# Residue-by-residue changes to a minibinder for a Streptomyces DUF4178 protein

The target is a DUF4178 domain-containing protein from Streptomyces.

Target sequence: MSDSDRSGWLDVLRDRVVTDVLVPGWADRDGLFVEFRPQPEVVWLQLDEGVLRLRSVGQYDALEIREAERVDWSDIEFLDEAEDEVMVASWGEQFFGDGFEQLRCLEARAYETAAGNWPKCLALEFEGANTLFFDPTWVFGIRIGRLSDEEFWRRQHGPDAGTAVAVTSYR

Starting minibinder: MTAFELARGVFPDAELKRKIKLLTPEGSLHGYEFLARDPDDGTLSYRTVAVETDDEDDILEYEVR

In silico complex, binder last:
């Protein structure tokens, strides 16, 4: 990952607050129901200004992280060219609790290799001991976990397992 | 009638799991994600019942007597 790319999304996390976690998916309207099928190959962190887009890249290998002005999937073929309607699930309350409004990210922990174009995984620690762990190694997209999932990942695949993966903490 | 009770009219073995909010250009749809078993083949799936309301309290205040 280039220093310019890393500096960009790190500055965003330092300067802004997160107001939601957004997950796209296909929506099938049938009578009184909307059936929603999440497609978390991409997720967004909604900010007080703009968004951060996290995308599983390299065939479940790494996590691309980019700033954008808004939620947009025009460059994501399986969403843009889908026959089904695309909707966005608002999961901030699921992850941060009912009634939250905004949280500041206090620390980012990036798990990287020496050859790394992008982090293997990313942990974000928010106010109130809220940790989200973004793991793109799942065939269906990014798994969003908690601190215990990060700790498990470290033991199985990360530094605590003796791999070449290193963790860097950014505050 | 709650969104869960409406969903059970379609998926009678449903178990309510959590609230969900879907964002559309026209506004938000509110509902519940529930685990439902298909009565024909036994497949488990998560389903969402979305209702046309701006107010989450409308969903929670449905009661069927």
């Amino acid at each position: 990952m280039s220093d310019s790319d890393r500096s960009g999304w790190l500055d965003v996390l330092r300067d802004r607050v997160v107001t939601d976690v957004l997950v796209p998916g296909w929506a099938d309207r049938d009578g009184l129901f909307v059936e929603f099928r999440p497609q978390p190959e991409v997720v967004w962190l909604q900010l007080d200004e703009g968004v951060l887009r996290l995308r599983s890249v390299g065939q479940y290998d790494a996590l691309e992280i980019r700033e954008a002005e808004r939620v947009d999937w025009s460059d994501i073929e399986f969403l843009d060219e889908a026959e089904d309607e695309v909707m966005v699930a608002s999961w901030g309350e699921q992850f941060f609790g009912d009634g939250f409004e905004q949280l500041r990210c206090l620390e980012a922990r990036a798990y990287e290799t020496a050859a790394g174009n992008w982090p293997k995984c990313l942990a974000l620690e928010f106010e109130g001991a809220n940790t989200l762990f973004f793991d793109p190694t799942w065939v269906f997209g990014i798994r969003i976990g908690r601190l215990s999932d990060e700790e498990f990942w470290r033991r199985q695949h990360g530094p605590d397992a003796g791999t070449a993966v290193a963790v860097t903490s950014y505050r | 009638m709650t969104a869960f009770e409406l969903a059970r009219g379609v998926f009678p073995d449903a178990e309510l799991k959590r609230k969900i909010k879907l964002l559309t250009p026209e506004g938000s749809l509110h509902g519940y994600e529930f685990l439902a078993r298909d009565p024909d083949d036994g497949t488990l799936s998560y389903r969402t019942v979305a209702v046309e309301t701006d107010d989450e309290d409308d969903i929670l205040e449905y009661e069927v007597r």

All structures and effects on binding described here are computed predictions, not laboratory measurements.

## Trial 1: K21→R

Binder K21, in the first strand, becomes arginine, which keeps the positive charge. The starting design has no dependable placement on the target, so the lysine has no assignable contacts. Versus this starting design, K21→R is predicted to bind about equally well. The placement stays uncertain, and the starting design remains the current lead.

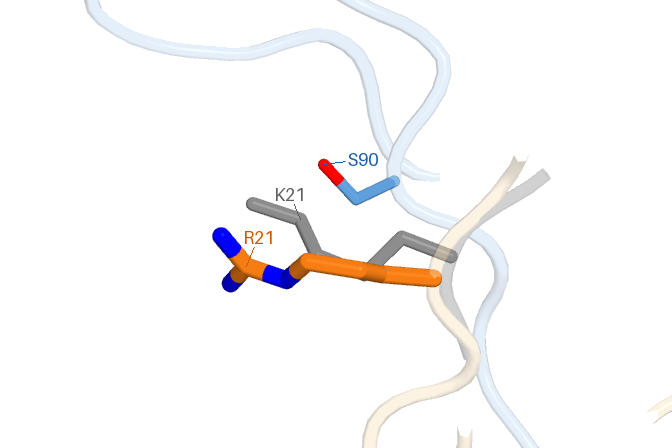
K21→R near target S90, with the old side chain in gray, the new one in orange and the target in blue. The close-ups each come from a single predicted structure, whose polar contacts are dashed; a bond that most other predictions lack is treated as absent in the text.

## Trial 2: L23→T and T48→Y

Binder L23 in the first strand becomes a smaller, polar threonine, and T48 in the third becomes a bulky tyrosine. Neither has a defined partner beforehand. Following these changes, the binder is expected to bind about as strongly as before. It still finds no reliable position, and neither change is kept.

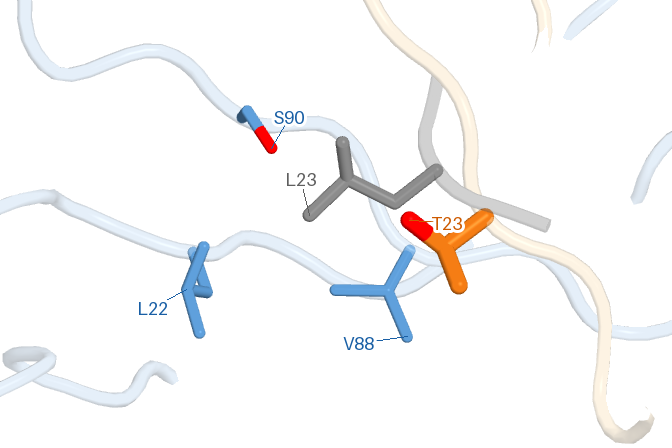
L23→T with target L22, V88 and S90.

## Trial 3: V10→I and F11→H

Binder V10 in the helix grows to isoleucine, while F11 in the adjoining loop becomes the more polar histidine. Their contacts in the current lead are undefined. The variant is predicted to bind the target about as well. No clear interface emerges, and the pair is set aside.

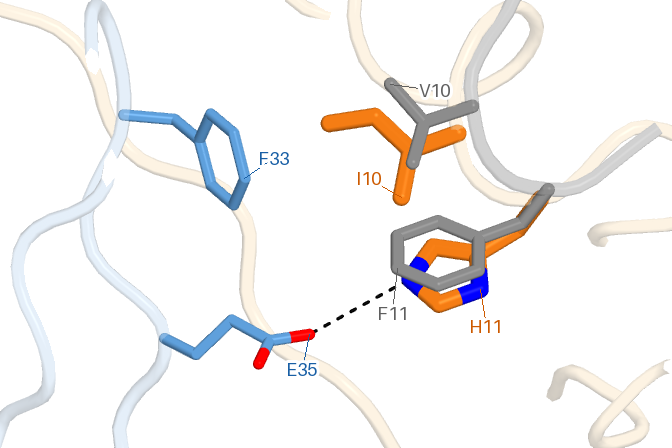
V10→I and F11→H with target F33 and E35.

## Trial 4: T24→I

Binder T24, in the loop after the first strand and without an established partner, gives up its hydroxyl to become isoleucine. In the calculations, T24→I is predicted to weaken binding. Neither version sits reliably on the target, so contacts cannot explain the loss. Threonine stays.

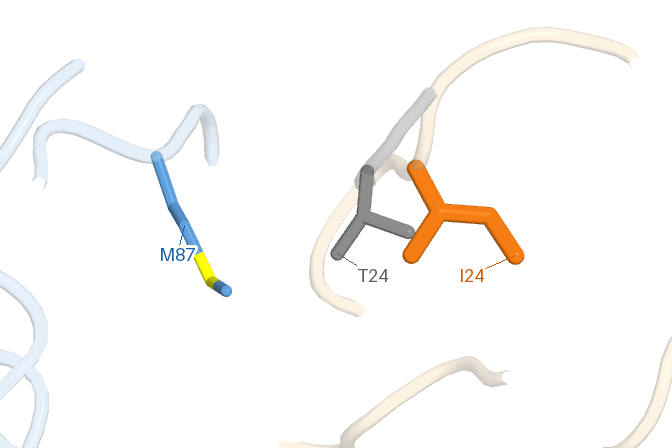
T24→I near target M87.

## Trial 5: A7→M and L22→Y

Binder A7 in the helix becomes methionine, and L22 in the first strand becomes tyrosine, adding bulk where contacts are still unresolved. The variant's predicted binding falls short of the current lead's. Its placement is also uncertain, and neither change can be blamed separately. Both are dropped.

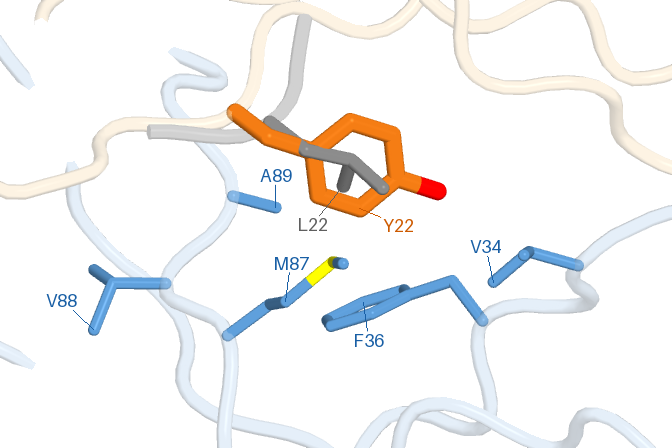
L22→Y with target V34, F36, M87, V88 and A89.

## Trial 6: K21→H and E61→S

Binder K21 becomes histidine, and E61 in the fourth strand becomes serine, replacing charged residues that have no assigned contacts. Versus the current lead, this pair is predicted to bind far better.

The binder now takes a defined position. H21 rests against target S90, and their backbones form a hydrogen bond of the kind that pairs strands. S61 makes no lasting contact with the target. Histidine is thus the more obvious candidate, but losing the glutamate's charge could also matter, and this trial does not separate them. The variant becomes the current lead.

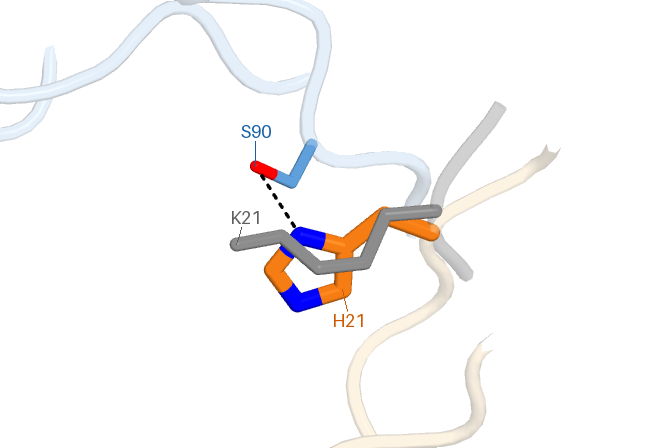
K21→H beside target S90.

## Trial 7: R18→M and T48→L

Binder R18, in the first strand, lies against target F33 and forms a salt bridge with target E35. Binder T48 touches target L32 and F33 and hydrogen-bonds to the L32 backbone. Following R18→M and T48→L, the binder is expected to bind much more weakly.

It no longer holds a dependable position. Methionine cannot form the salt bridge, nor can a leucine side chain form a hydrogen bond, so lost polar anchoring at either site is a plausible cause. Neither change is kept.

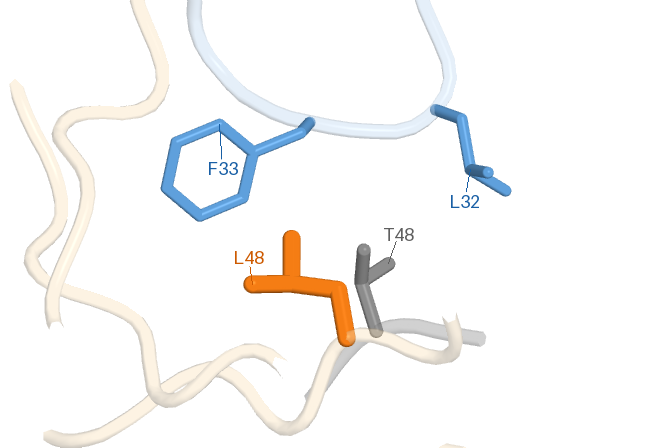
T48→L, overlaid on the earlier design's pose, with target L32 and F33.

## Trial 8: L22→F and Y46→N

Binder L22 nestles among target V34, F36, M87 and A89, while binder Y46 in the third strand only grazes target L32. The variant with L22→F and Y46→N is predicted to bind the target worse.

F22 keeps those partners and adds target V88, but binder L23 loses its packing against V88. N46 remains at the fringe of target L32. The larger ring may displace its neighbor, although the loss of Y46 could contribute. The current lead stands.

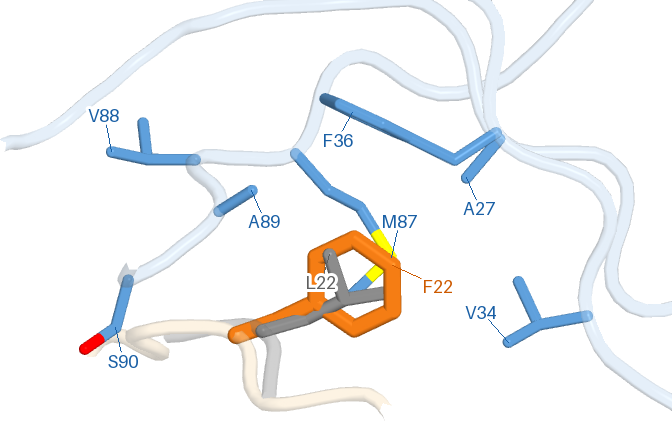
L22→F among target V34, F36, M87, V88 and A89.

## Trial 9: Y32→V and R65→N

Binder Y32, in the second strand, brushes target F33. R65, at the binder's C-terminus, leans on target L32 and hydrogen-bonds to the backbone of target G31. Together, Y32→V and R65→N are computed to weaken binding greatly.

The variant cannot be placed with confidence. Asparagine may be too short to reach the target loop, and valine may support the binder's sheet differently from tyrosine, but their shares are unresolved. Both changes are discarded.

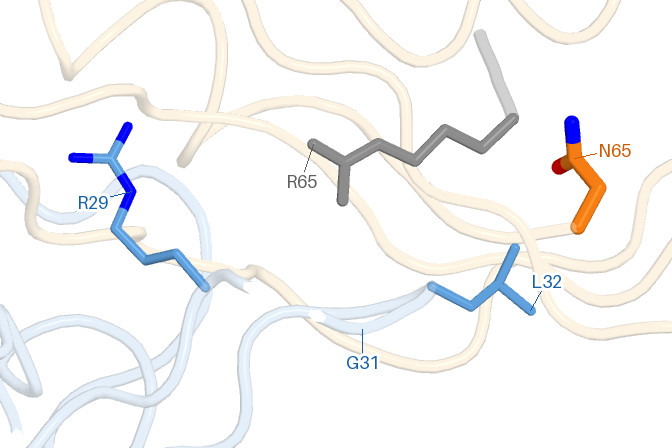
R65→N, overlaid on the earlier design's pose, with target R29, G31 and L32.

## Trial 10: R18→I and G31→W

Binder R18, the partner of target F33 and E35, becomes isoleucine. The binder's own G31, a second-strand residue in faint contact with target F33, becomes tryptophan. In predicted binding, the variant underperforms the current lead by a wide margin.

I18 has no persistent partner, while W31 presses against target F33 and V34 and hydrogen-bonds to the backbone of target L32. The binder shifts: its A50 and E52 gain packing on this loop, but its I20 and E33 leave target F33, and T48 loses its hydrogen bond. The new contacts apparently fail to repay those lost, and the pair is rejected.

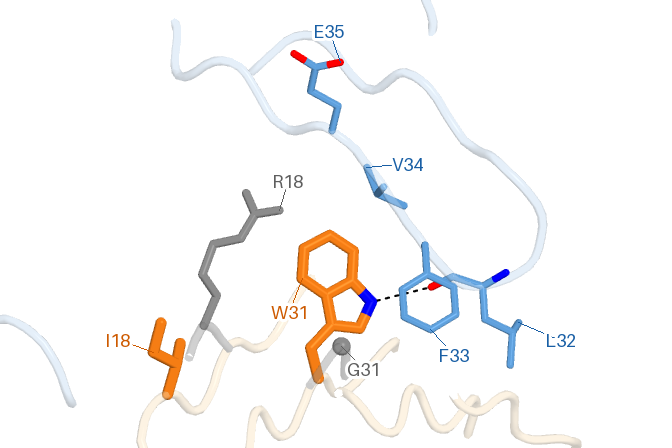
G31→W and R18→I with target L32, F33, V34 and E35.

## Trial 11: M1→I

Binder M1, at the N-terminus, has no sustained contact with the target. Versus the current lead, M1→I is modelled to bind about equally well. Isoleucine is likewise unengaged, which probably explains the indifference. Methionine is retained.

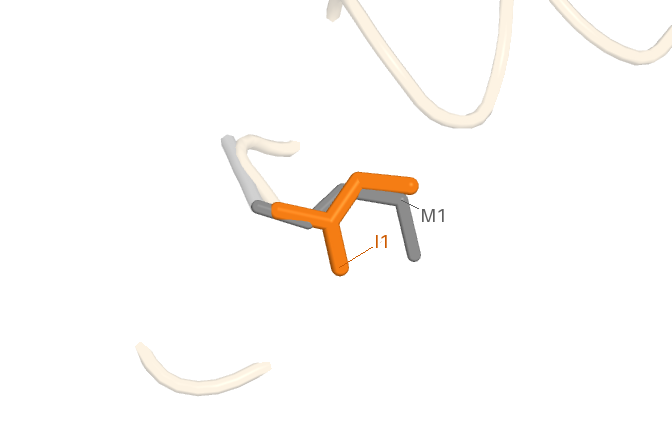
M1→I, with no target residue near enough to draw.

## Trial 12: H21→Y

Binder H21 both rests against target S90 and pairs with its backbone. Following H21→Y, the binder is predicted to bind the target far more weakly.

The backbone hydrogen bond survives, but the packing against S90 disappears. An aromatic ring alone seems insufficient here, and the compact imidazole may fit where the longer phenol does not. That reading also agrees with the uncertain placement of the lysine and arginine designs. H21 stays.

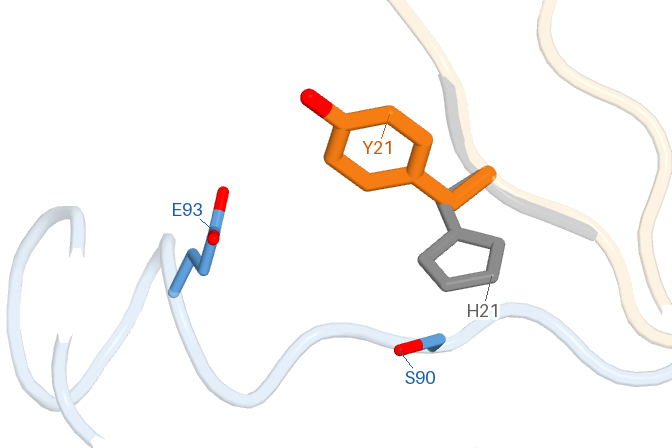
H21→Y with target S90 and E93.

## Trial 13: T48→S

Binder T48 hydrogen-bonds to the backbone of target L32 and touches both L32 and F33. Serine keeps its hydroxyl and omits its methyl group. The T48→S variant is predicted to bind the target better.

S48 preserves the hydrogen bond and the packing with L32 but lets go of F33. In this design, binder R65 also reaches the backbone of target R29. Removing the methyl may let the target loop settle more comfortably against the sheet. The change is carried forward in the current lead.

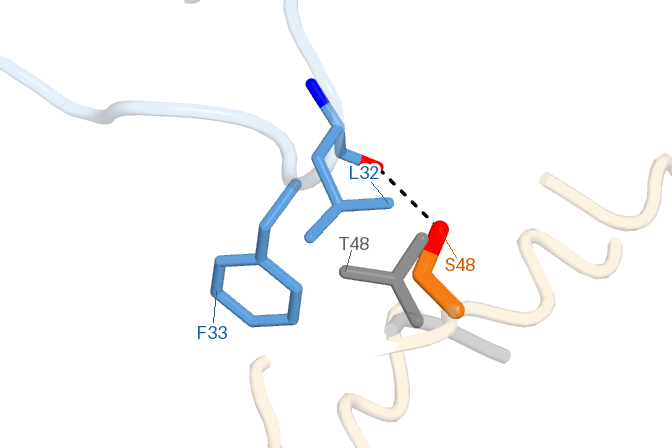
T48→S with target L32 and F33.

## Trial 14: L22→Y

Binder L22, set among target V34, F36, M87 and A89, becomes tyrosine, this time alone. The calculations predict that L22→Y weakens binding sharply.

Y22 touches the same residues, but contacts change elsewhere. Binder R18 loses its salt bridge to target E35, I20 leaves target F36, S48 trades packing on target L32 for F33, and L23 picks up target W73. A large ring with a polar tip probably fits this hydrophobic patch poorly and disturbs the wider interface. Leucine stays.

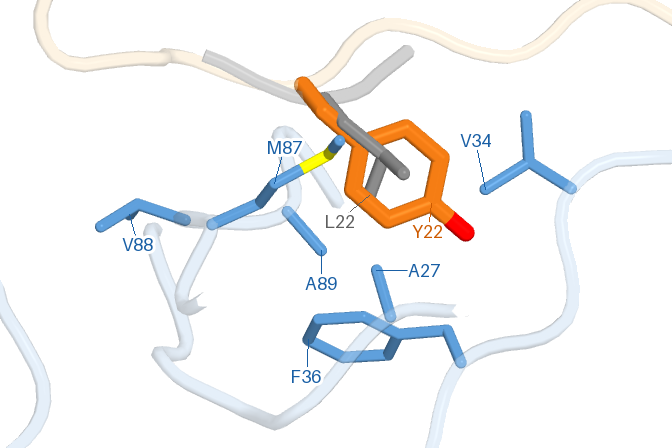
L22→Y among target A27, V34, F36, M87, V88 and A89.

## Trial 15: M1→I and R65→N

Binder M1 has no regular partner, whereas R65 hydrogen-bonds to the backbones of target R29 and G31 and lies along target L32. With M1→I and R65→N, predicted binding falls far below the current lead's.

I1 remains unengaged, and N65 keeps the L32 contact but loses the hydrogen bonds. Since M1→I alone makes little difference in the earlier lead, R65→N is the likely cause. Arginine's length and branched donor group probably reach backbone carbonyls that asparagine cannot. The pair is dropped.

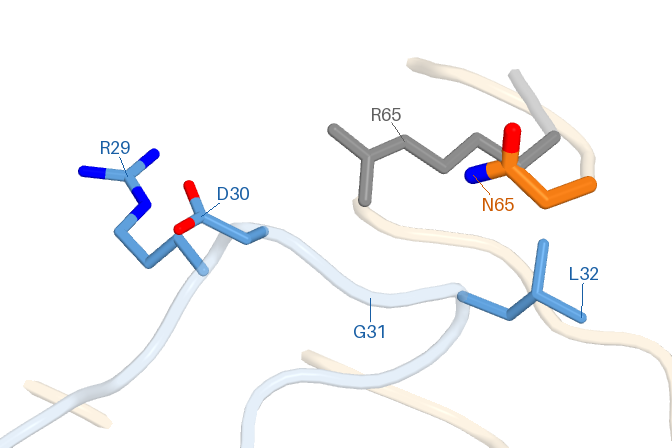
R65→N with target R29, D30, G31 and L32.

## Trial 16: L22→Y and R65→L

Binder L22 occupies the hydrophobic patch around target F36 and M87, and binder R65 holds the target loop at R29, G31 and L32. Versus the current lead, the combination of L22→Y and R65→L is expected to bind far worse.

No reliable placement remains. The tyrosine alone already carries a large predicted cost, and leucine lacks arginine's side-chain donors, so both regions may suffer. Neither change is adopted.

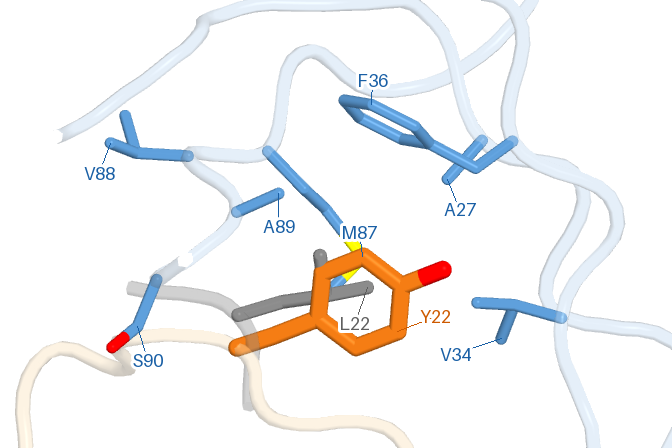
L22→Y with target V34, F36, M87, A89 and neighboring residues.

## Trial 17: R18→G

Binder R18 lies against target F33 and pairs with target E35; glycine removes the side chain entirely. Following R18→G, the binder is predicted to bind more weakly.

G18 only skims F33, and the salt bridge is gone. Binder K19 also loses its salt bridge to target E93, while binder T24 and L29 lose their packing on target M87 and R29, respectively. The missing anchor, perhaps with added backbone flexibility, appears to loosen the interface at a distance. Arginine is retained.

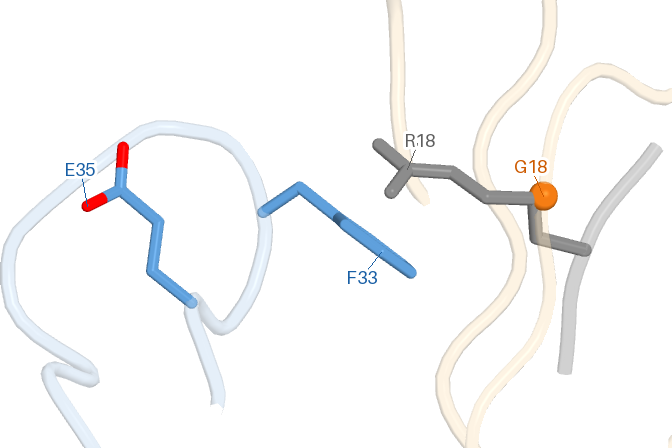
R18→G with target F33 and E35.

## The final design

The best design overall comes from trial 13 and carries K21→H, T48→S and E61→S. It has a confidently modelled interface and is predicted to bind far better than the starting design.

Final sequence: MTAFELARGVFPDAELKRKIHLLTPEGSLHGYEFLARDPDDGTLSYRSVAVETDDEDDILSYEVR

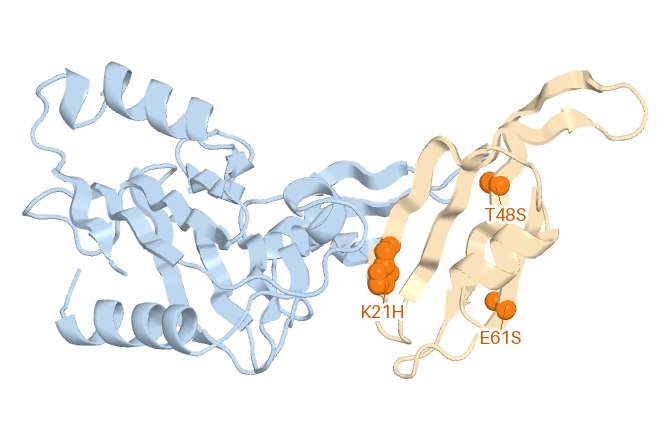
The final complex, with the target in pale blue, the binder in pale orange and side chains that differ from the start as orange spheres.

## What this target wants from a binder

The predictions favor a first strand whose backbone pairs with target S90 and V88 through binder H21 and L23. Among the residues tried, histidine suits position 21, and leucine at 22 suits the hydrophobic patch of target V34, F36, M87 and A89. Binder I20 adds nonpolar contact with target F33 and F36, while the positive R18 and K19 meet target E35 and E93.

Against the target loop from R29 to L32, they favor side chains that hydrogen-bond to its backbone: a small serine at binder position 48 and a long arginine at 65. Binder positions 1 and 61 make no lasting contact.

The predictions disfavor tyrosine at 21 or 22, removal of the R18 side chain and, very probably, shortening of R65. Phenylalanine at 22, tryptophan at 31 and leucine at 48 also warrant caution, although each is tried only alongside another change.